# Editing a minibinder against a YgjP-like protein

Target, a YgjP-like metallopeptidase domain-containing protein from Variovorax: MSAAALRTLRYGDERIAFSLRVNPERQAQRIAIHVEPDGRVVVDVPRGVSEAVLQAGLQRRARWISVQLAAVRRRLVHTLPGARVSGASLLYLGRRYVLEVVVDESRDGSVHLSGGRIEVAVAHGEAARVQAVLDAWYRARAAVVMAARLAAIVPTLPWVRTLPPLRLRVTKRRWGSCSPSGCLTLNPTLVKASRECIDYVLIHELCHLQARGHGPRFQRLLEAQMPDWRRIKEQLDGWVDELMPP

Starting minibinder, 64 residues: NDDDEDDGLTRAELKEALREFKILFKRRGAEEWARRVQIAIELNSVRNMDEMIFEAYEVLTALI

Computed backbone of the complex, before any changes:
């Protein structure tokens, strides 16, 4: 089977890449859409399928394709955290990137984002070195991103008088905590999640400065700041096994 | 400028954070720090703004 050029289907704000595969045994004007385990979308078409039939068939199933891709992406994230090689899939701020390892002694230890790739340059292509460089990069990005989001969020919270001291700590089961003195401890792995998931965790922890537990007072504070928090929490919970492996 | 679009935070978001830091530094009488923050905003480089955000946060929380 030959590799076909990728084409794009627009669904809302999402662009879905797909390839066409001509199957001469397929009944005229019928298409079949496959979402492969690796995240490729392949559309089986009969010889001479009209563009109108193709577009109509894709649009009718666009929501289904989007749901299947989200599920595949969730599974791939869970699988990939243990493999840091060229072609691996990485998350950053809720977006998927392809890891690209470059052996280049002059740029050893550098990380560069470009065109959907996270490029890691190392003097030697050892997996442990690549992982160490990535971990350091994620931690550095987490420090900047968390500080920037807190600067935007804290002024909107009347009960938070000063910027909280911030510590980054990798943990197995939580995204963050807030000490009674107001020090935030955040899991730097959170930087892989979308900005709204990051904001949710920050606001959630800062609400604990005013309301202990998760009762009605806590919920009122959180809803005032983030009315859509339940949807966002569900998104984050759906990624937990993928973002925080055991 | 091409690299800036792939970092996930826009220049506007970075400047918003830096403006808040400038206000906080001025409240503490740290005028030199406020000027350094303003310079980073004016340079309009994602890398310079990232570095200033990190440094400013560390300094502001240490002054408490």
């Amino acid at each position: 089977m030959s590799a076909a050029a990728l084409r794009t289907l627009r669904y809302g704000d999402e662009r879905i890449a797909f390839s066409l595969r001509v199957n001469p045994e397929r009944q005229a004007q019928r298409i079949a859409i496959h979402v492969e385990p690796d995240g490729r979308v392949v559309v089986d078409v009969p010889r001479g399928v009209s563009e109108a039939v193709l577009q109509a068939g894709l649009q009718r199933r666009a929501r289904w394709i989007s749901v299947q891709l989200a599920a595949v992406r969730r599974r791939l994230v869970h699988t990939l955290p243990g493999a840091r090689v060229s072609g691996a899939s990485l998350l950053y701020l809720g977006r998927r990137y392809v890891l690209e390892v470059v052996v280049d002694e002059s740029r050893d230890g550098s990380v560069h984002l470009s065109g959907g790739r996270i490029e890691v340059a190392v003097a030697h292509g050892e997996a442990a070195r690549v992982q160490a460089v990535l971990d350091a990069w994620y931690r550095a990005r987490a420090a900047v991103v968390m500080a920037a989001r807190l600067a935007a969020i804290v002024p909107t919270l009347p009960w938070v008088r000063t910027l909280p001291p911030l510590r980054l700590r990798v943990t197995k089961r939580r995204w963050g905590s807030c000490s009674p003195s107001g020090c935030l401890t955040l899991n730097p792995t959170l930087v892989k999640a979308s900005r709204e998931c990051i904001d949710y965790v920050l606001i959630h922890e800062l609400c604990h400065l005013q309301a202990r537990g998760h009762g009605p007072r806590f919920q009122r504070l959180l809803e005032a700041q983030m009315p859509d928090w339940r949807r966002i929490k569900e998104q984050l919970d759906g990624w937990v096994d993928e973002l925080m492996p055991p | 400028n091409d690299d800036d679009e792939d970092d996930g935070l826009t220049r506007a978001e970075l400047k918003e954070a830096l403006r808040e830091f400038k206000i906080l530094f001025k409240r503490r009488g740290a005028e030199e720090w406020a000027r350094r923050v303003q310079i980073a905003i004016e340079l309009n480089s994602v890398r310079n703004m990232d570095e200033m955000i990190f440094e400013a946060y560390e300094v502001l929380t240490a002054l408490i």

The target site centers on a helical stretch from R141 to P155, largely nonpolar and rich in alanine. It also includes the segment from T162 to L166, R195, and residues around Y92 and L113. The binder meets it with an N-terminal loop and helices 1 and 3. Residues numbered up to 64 here are the binder's, and higher numbers are the target's.

Every structure and binding outcome is computed, not measured. Each trial edits the best design so far, called the parent.

## Trial 1: L9Y

In the modelling, L9Y appears neutral for binding. In the binder's loop, leucine rests on target V145 and R195, while tyrosine reaches L93, A148 and R149. The new contacts may simply offset those lost. The parent keeps L9.

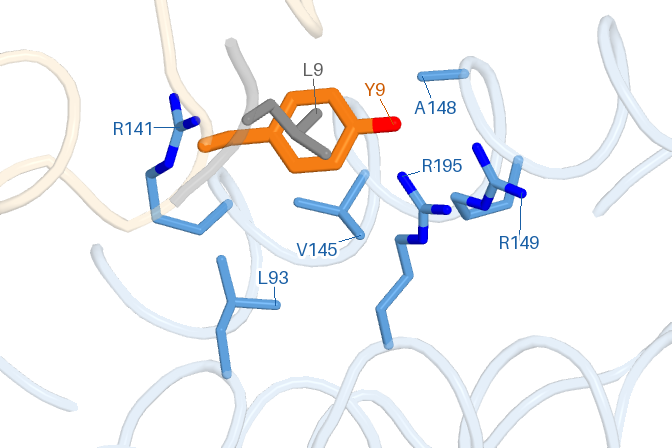
L9Y, with the old side chain gray, the new one orange, and target residues including L93, V145 and R195 blue. The close-ups each come from a single predicted structure, whose polar contacts are dashed; a bond that most other predictions lack is treated as absent in the text.

## Trial 2: A17G and D50E

Carrying A17G and D50E, the modelled complex appears less stable than the parent's. A17 in helix 1 sits against target A148, and D50 in helix 3 pairs with R141. The variant yields no reliable pose, and this trial cannot separate the edits. The pair is dropped.

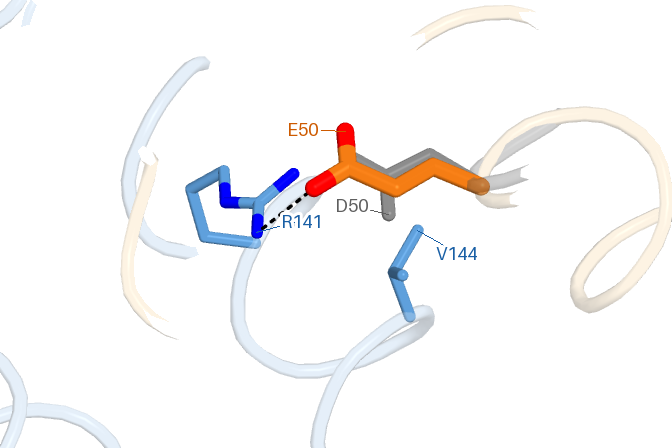
D50E beside target R141 and V144.

## Trial 3: D6L

With D6L, predicted binding worsens. The parent's loop residue D6 makes a backbone hydrogen bond to target Y97. The variant cannot be placed with confidence, so contacts do not explain the loss. D6 stays.

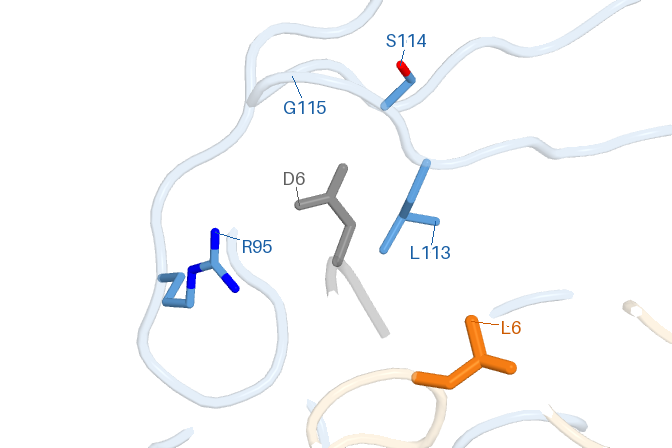
D6L laid onto the parent's pose, near target R95 and L113.

## Trial 4: D7P and F21W

For D7P with F21W, computed binding is lower, and the pose is uncertain. In the parent, loop residue D7 grazes target L93 and L113, and F21 in helix 1 lies against A151 and L163. Proline could constrain the loop, or tryptophan could crowd the helix. Neither is kept.

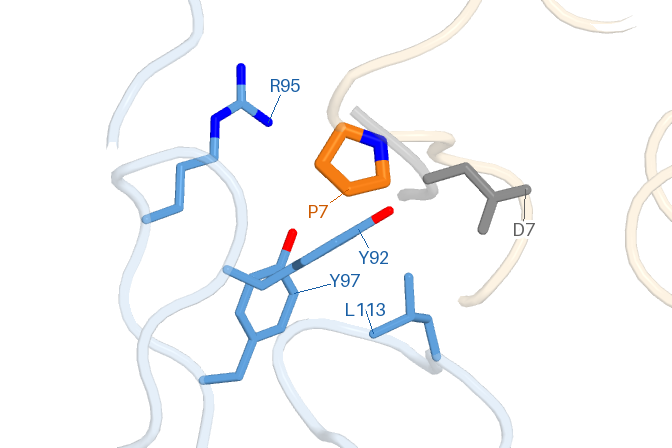
D7P among target Y92, R95, Y97 and L113.

## Trial 5: D50E

Introduced alone, D50E is a large improvement for predicted binding. Glutamate keeps the salt bridge to target R141 and the contact with V144. Elsewhere, binder D6 gains a backbone hydrogen bond to R95, E13 settles against R195, and Y57 bonds to the backbone of L166.

The extra methylene may let the salt bridge form with the binder better seated. This also implicates A17G in trial 2. D50E is carried forward.

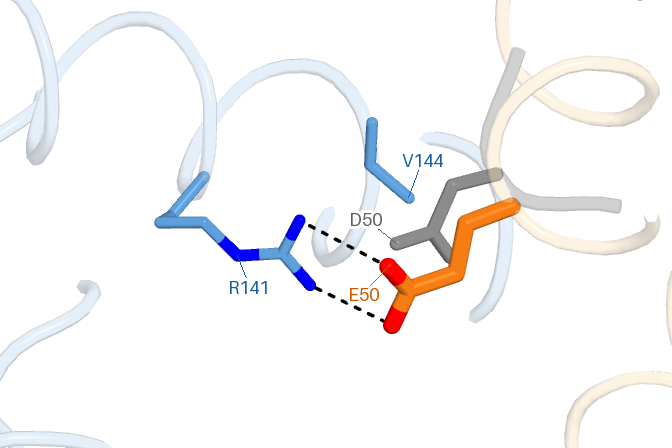
D50E with target R141 and V144.

## Trial 6: D7N and Y57L

Together, D7N and Y57L severely compromise predicted affinity. D7 touches target L113, while Y57 in helix 3 lies against A147, L150, L163 and L166 and hydrogen-bonds to the target backbone. Leucine lacks both ring and hydroxyl, making Y57L the likelier cause, though the edit is not isolated and no dependable pose emerges. The parent stands.

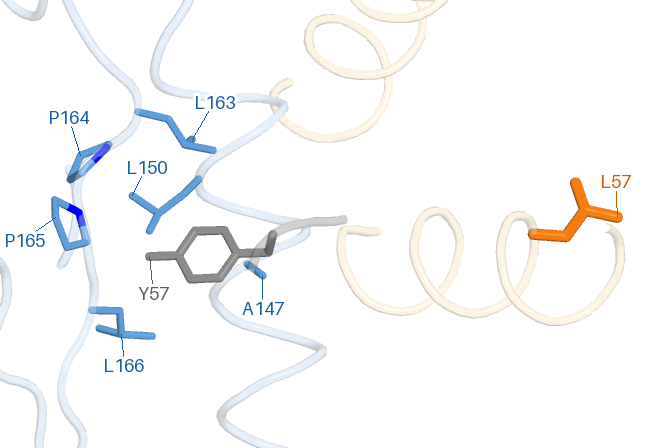
Y57L laid onto the parent's pose, with target A147, L150 and L163 to L166.

## Trial 7: D6I and F54W

By the calculation, D6I with F54W appears to compromise binding. I6 retains the backbone bond to target R95. In helix 3, W54 extends from A143 to A147 and L166, while binder Y57 loses its hydrogen bond to L166. The larger ring may disturb its neighbor, but either edit could be responsible. Both are discarded.

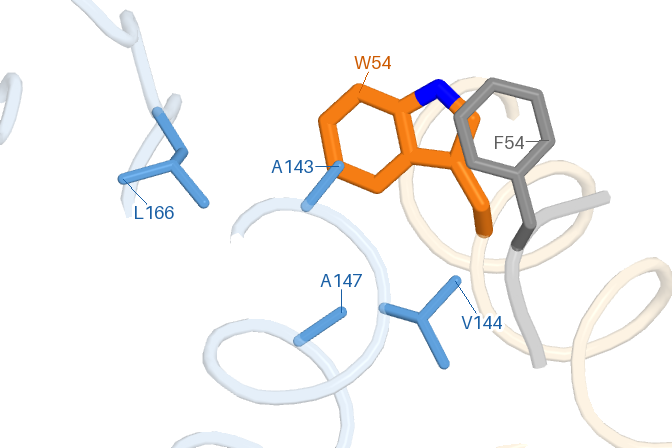
F54W near target A143, V144, A147 and L166.

## Trial 8: E13K

With E13K, the predicted complex appears far less stable than the parent's. E13 in helix 1 forms a salt bridge with target R195, and lysine puts a positive charge beside that arginine. Repulsion probably drives the loss, and binder D6, D7 and Y57 also shed contacts. E13 stays.

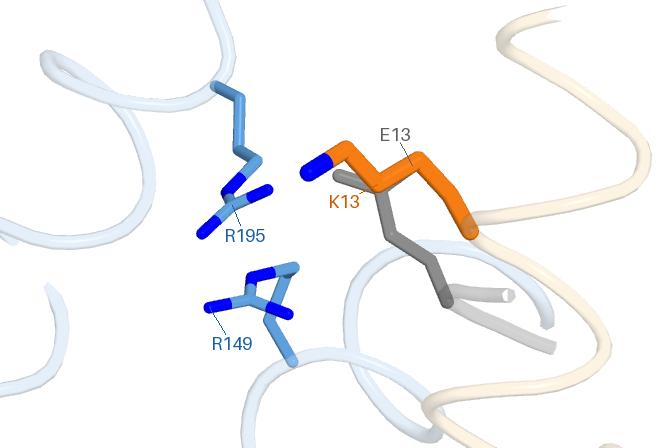
E13K with target R149 and R195.

## Trial 9: D7H

Under D7H, predicted binding holds. This loop position trades packing against target L113 for a backbone hydrogen bond to Y97, while binder Y57 loses its bond to L166. The changes seem to balance, and the parent is unchanged.

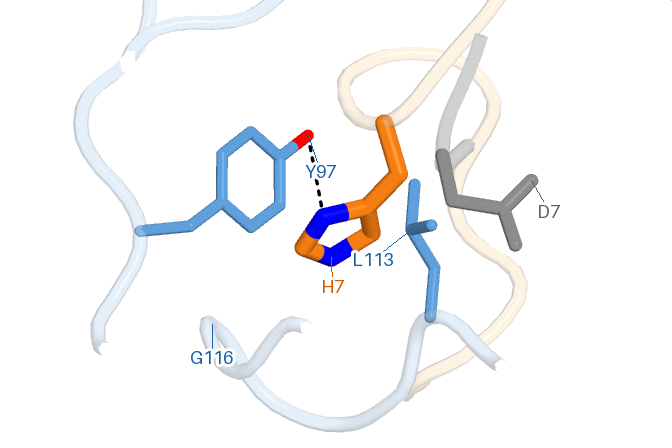
D7H near target Y97, L113 and G116.

## Trial 10: E16L

For E16L, modelled binding is higher. In helix 1, glutamate rests on target A152, which leucine only brushes. Binder I53 gains contact with A147, while Y57 loses its hold on L166. These shifts do not readily explain the gain. E16L joins the parent.

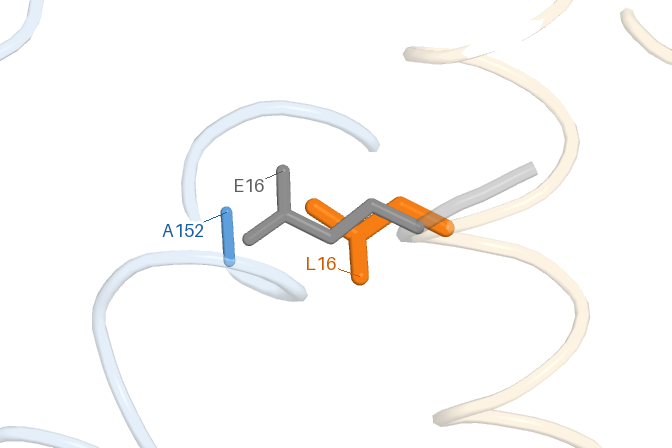
E16L beside target A152.

## Trial 11: T61I

Introduced into helix 3, T61I is a setback for predicted binding. Both side chains touch target L163 and P165, so the more hydrophobic one finds no new partner. Nearby, binder I53 shifts from A147 to A148, and Y57 leaves L150 but regains its L166 bond. The cause is unclear, and T61 stays.

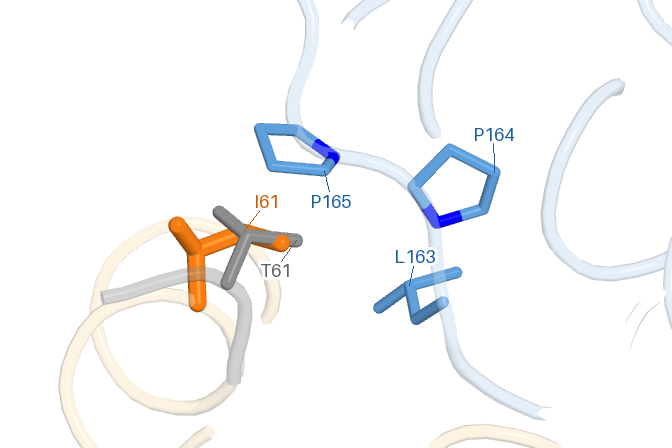
T61I against target L163, P164 and P165.

## Trial 12: E20G and I64N

The E20G and I64N pair boosts predicted affinity. E20 in helix 1 leans on target A151 and P155, which glycine scarcely reaches. Binder I23 now meets P155 and L24 meets V154, suggesting that the helix can sit closer.

At the C-terminus, I64 has no lasting contact, whereas N64 hydrogen-bonds to the backbone of target L163. Either edit could contribute, and both are carried forward.

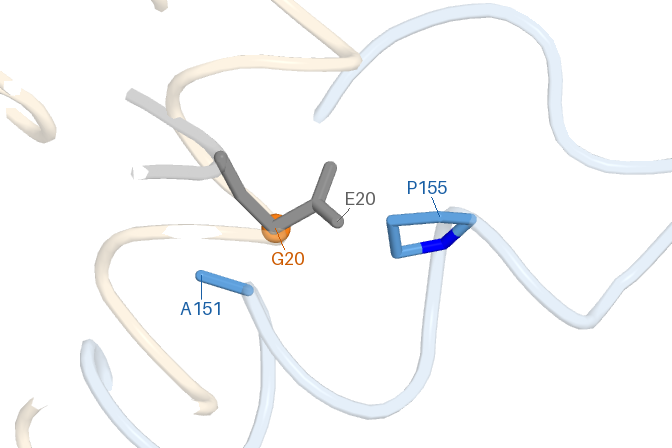
E20G facing target A151 and P155.

## Trial 13: L9I and I53P

In the prediction, L9I with I53P appears to compromise binding severely, leaving no trustworthy pose. The parent's L9 touches target V145, and I53 covers A147 and A148. Proline lacks the backbone NH that a helix relies on and may distort helix 3, though L9I could share the blame. Neither is kept.

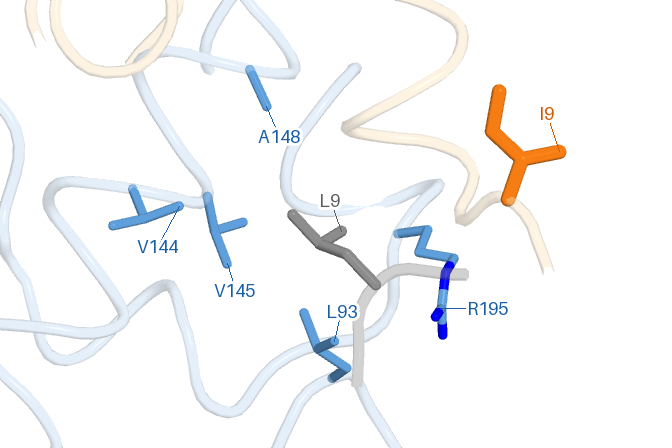
L9I laid onto the parent's pose, near target L93, V145 and R195.

## Trial 14: L16E

Carrying the reversal L16E, the modelled complex appears about as stable as the parent's. Glutamate keeps the contact with target A152 and adds a salt bridge to R149, without net benefit. Set beside trial 10, this suggests that the preference here depends on the surrounding sequence. L16 remains.

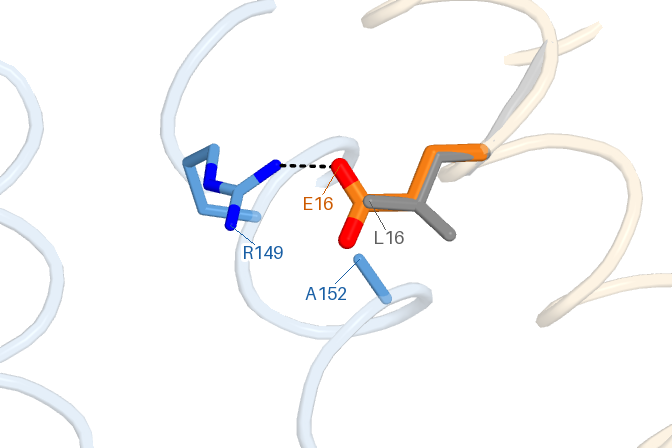
L16E with target R149 and A152, the parent laid onto the new pose.

## Trial 15: D7H and F54M

With D7H and F54M, computed binding improves. Position 7 leaves target L113 to lie against R141, making backbone hydrogen bonds to Y92 and R141. F54 has no steady contact in this parent, whereas flexible methionine fits against A143 and V144.

D7H is neutral in trial 9, but on a different parent, so credit cannot be assigned. Both edits enter the parent.

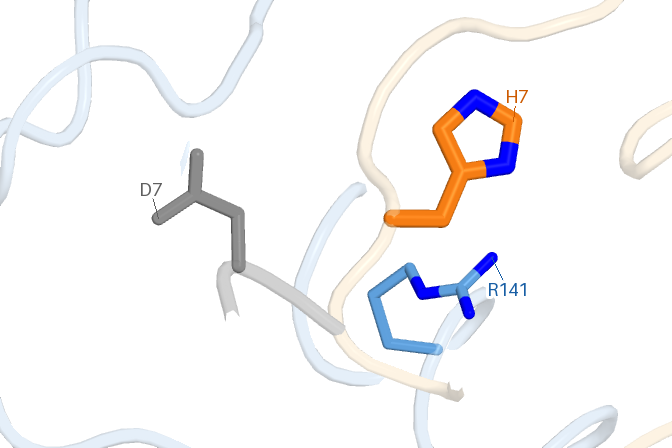
D7H with target R141, the parent laid onto the new pose.

## Trial 16: H7S and E31F

For H7S with E31F, predicted binding is steady. Serine loses the packing against target R141 but keeps both backbone hydrogen bonds, suggesting that the histidine ring is dispensable. Position 31, in helix 2, makes no lasting target contact either way. The parent is retained.

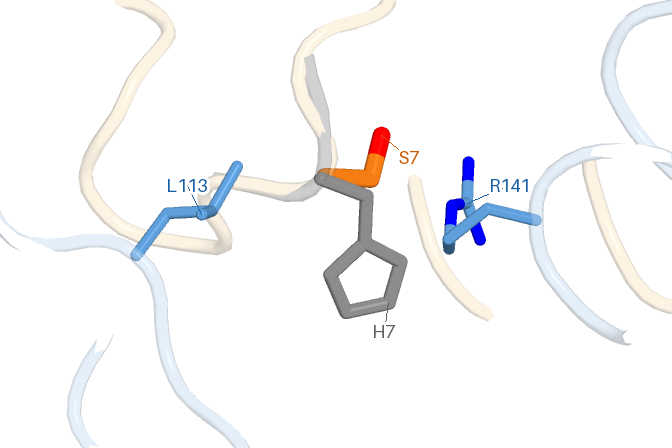
H7S with target L113 and R141, the parent laid onto the new pose.

## Trial 17: G20M

Placed in helix 1, G20M is a setback for modelled binding. Methionine presses on target A151, A152 and P155, but binder I23 and L24 lose their respective contacts with P155 and V154. Like the earlier glutamate, a long side chain may prop the helix away. G20 stays.

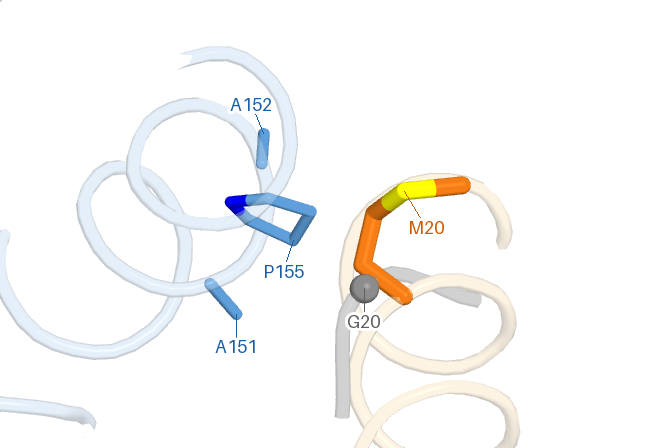
G20M against target A151, A152 and P155.

## Trial 18: R28A and E50R

The R28A and E50R pair compromises predicted affinity. R28A removes a glancing contact between helix 1 and target T162. E50R replaces the salt bridge to R141 with a like charge and loses the V144 contact. Repulsion is the more plausible cause, although the edits are not separated. Both are dropped.

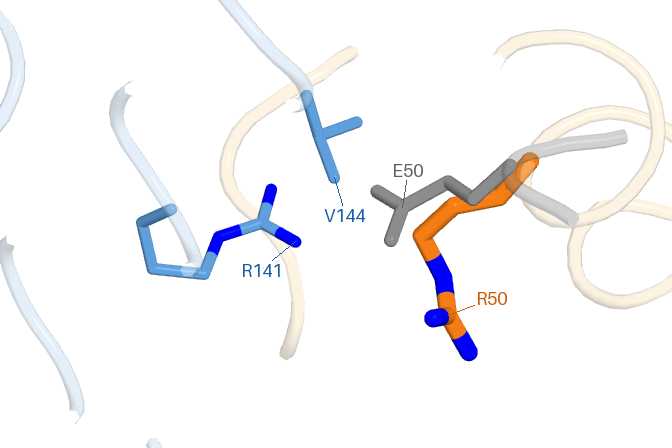
E50R beside target R141 and V144.

## What this target wants

The best design is that of trial 15, predicted to bind far better than the start. It carries D7H, E16L, E20G, D50E, F54M and I64N.

Its sequence: NDDDEDHGLTRAELKLALRGFKILFKRRGAEEWARRVQIAIELNSVRNMEEMIMEAYEVLTALN

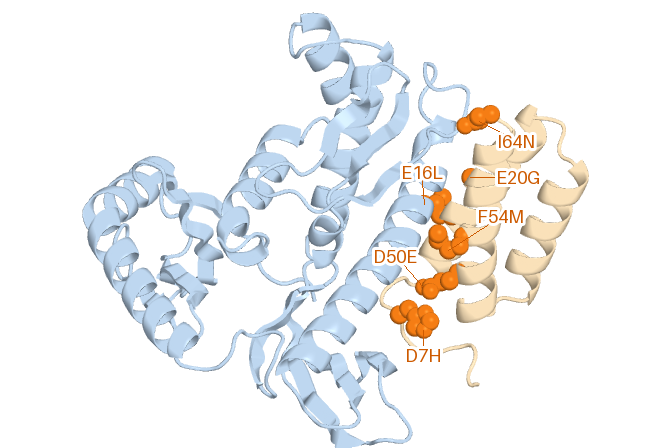
The whole final complex, with the target pale blue, the binder pale orange, and side chains that differ from the start as orange spheres.

The predictions favor acidic residues facing two target arginines: binder E13 opposite R195, and E50 opposite R141, where glutamate does much better than aspartate.

Across the nonpolar surface, they favor keeping binder A17, F21, L24, I53 and M54 against the target helix, and Y57, L60 and T61 against L163. Glycine at position 20 seems to leave room for close packing. Y57 and N64 offer polar groups to the target backbone. In the binder's loop, position 7 bonds through backbone and tolerates histidine or serine, while position 9 accepts leucine or tyrosine.

The predictions disfavor lysine at 13, methionine at 20, leucine at 6 and isoleucine at 61. Paired edits also caution against a positive charge at 50, glycine at 17, proline at 7 or 53, tryptophan at 21 or 54, and losing tyrosine at 57. Overall, they favor matched charges and a close fit over added bulk.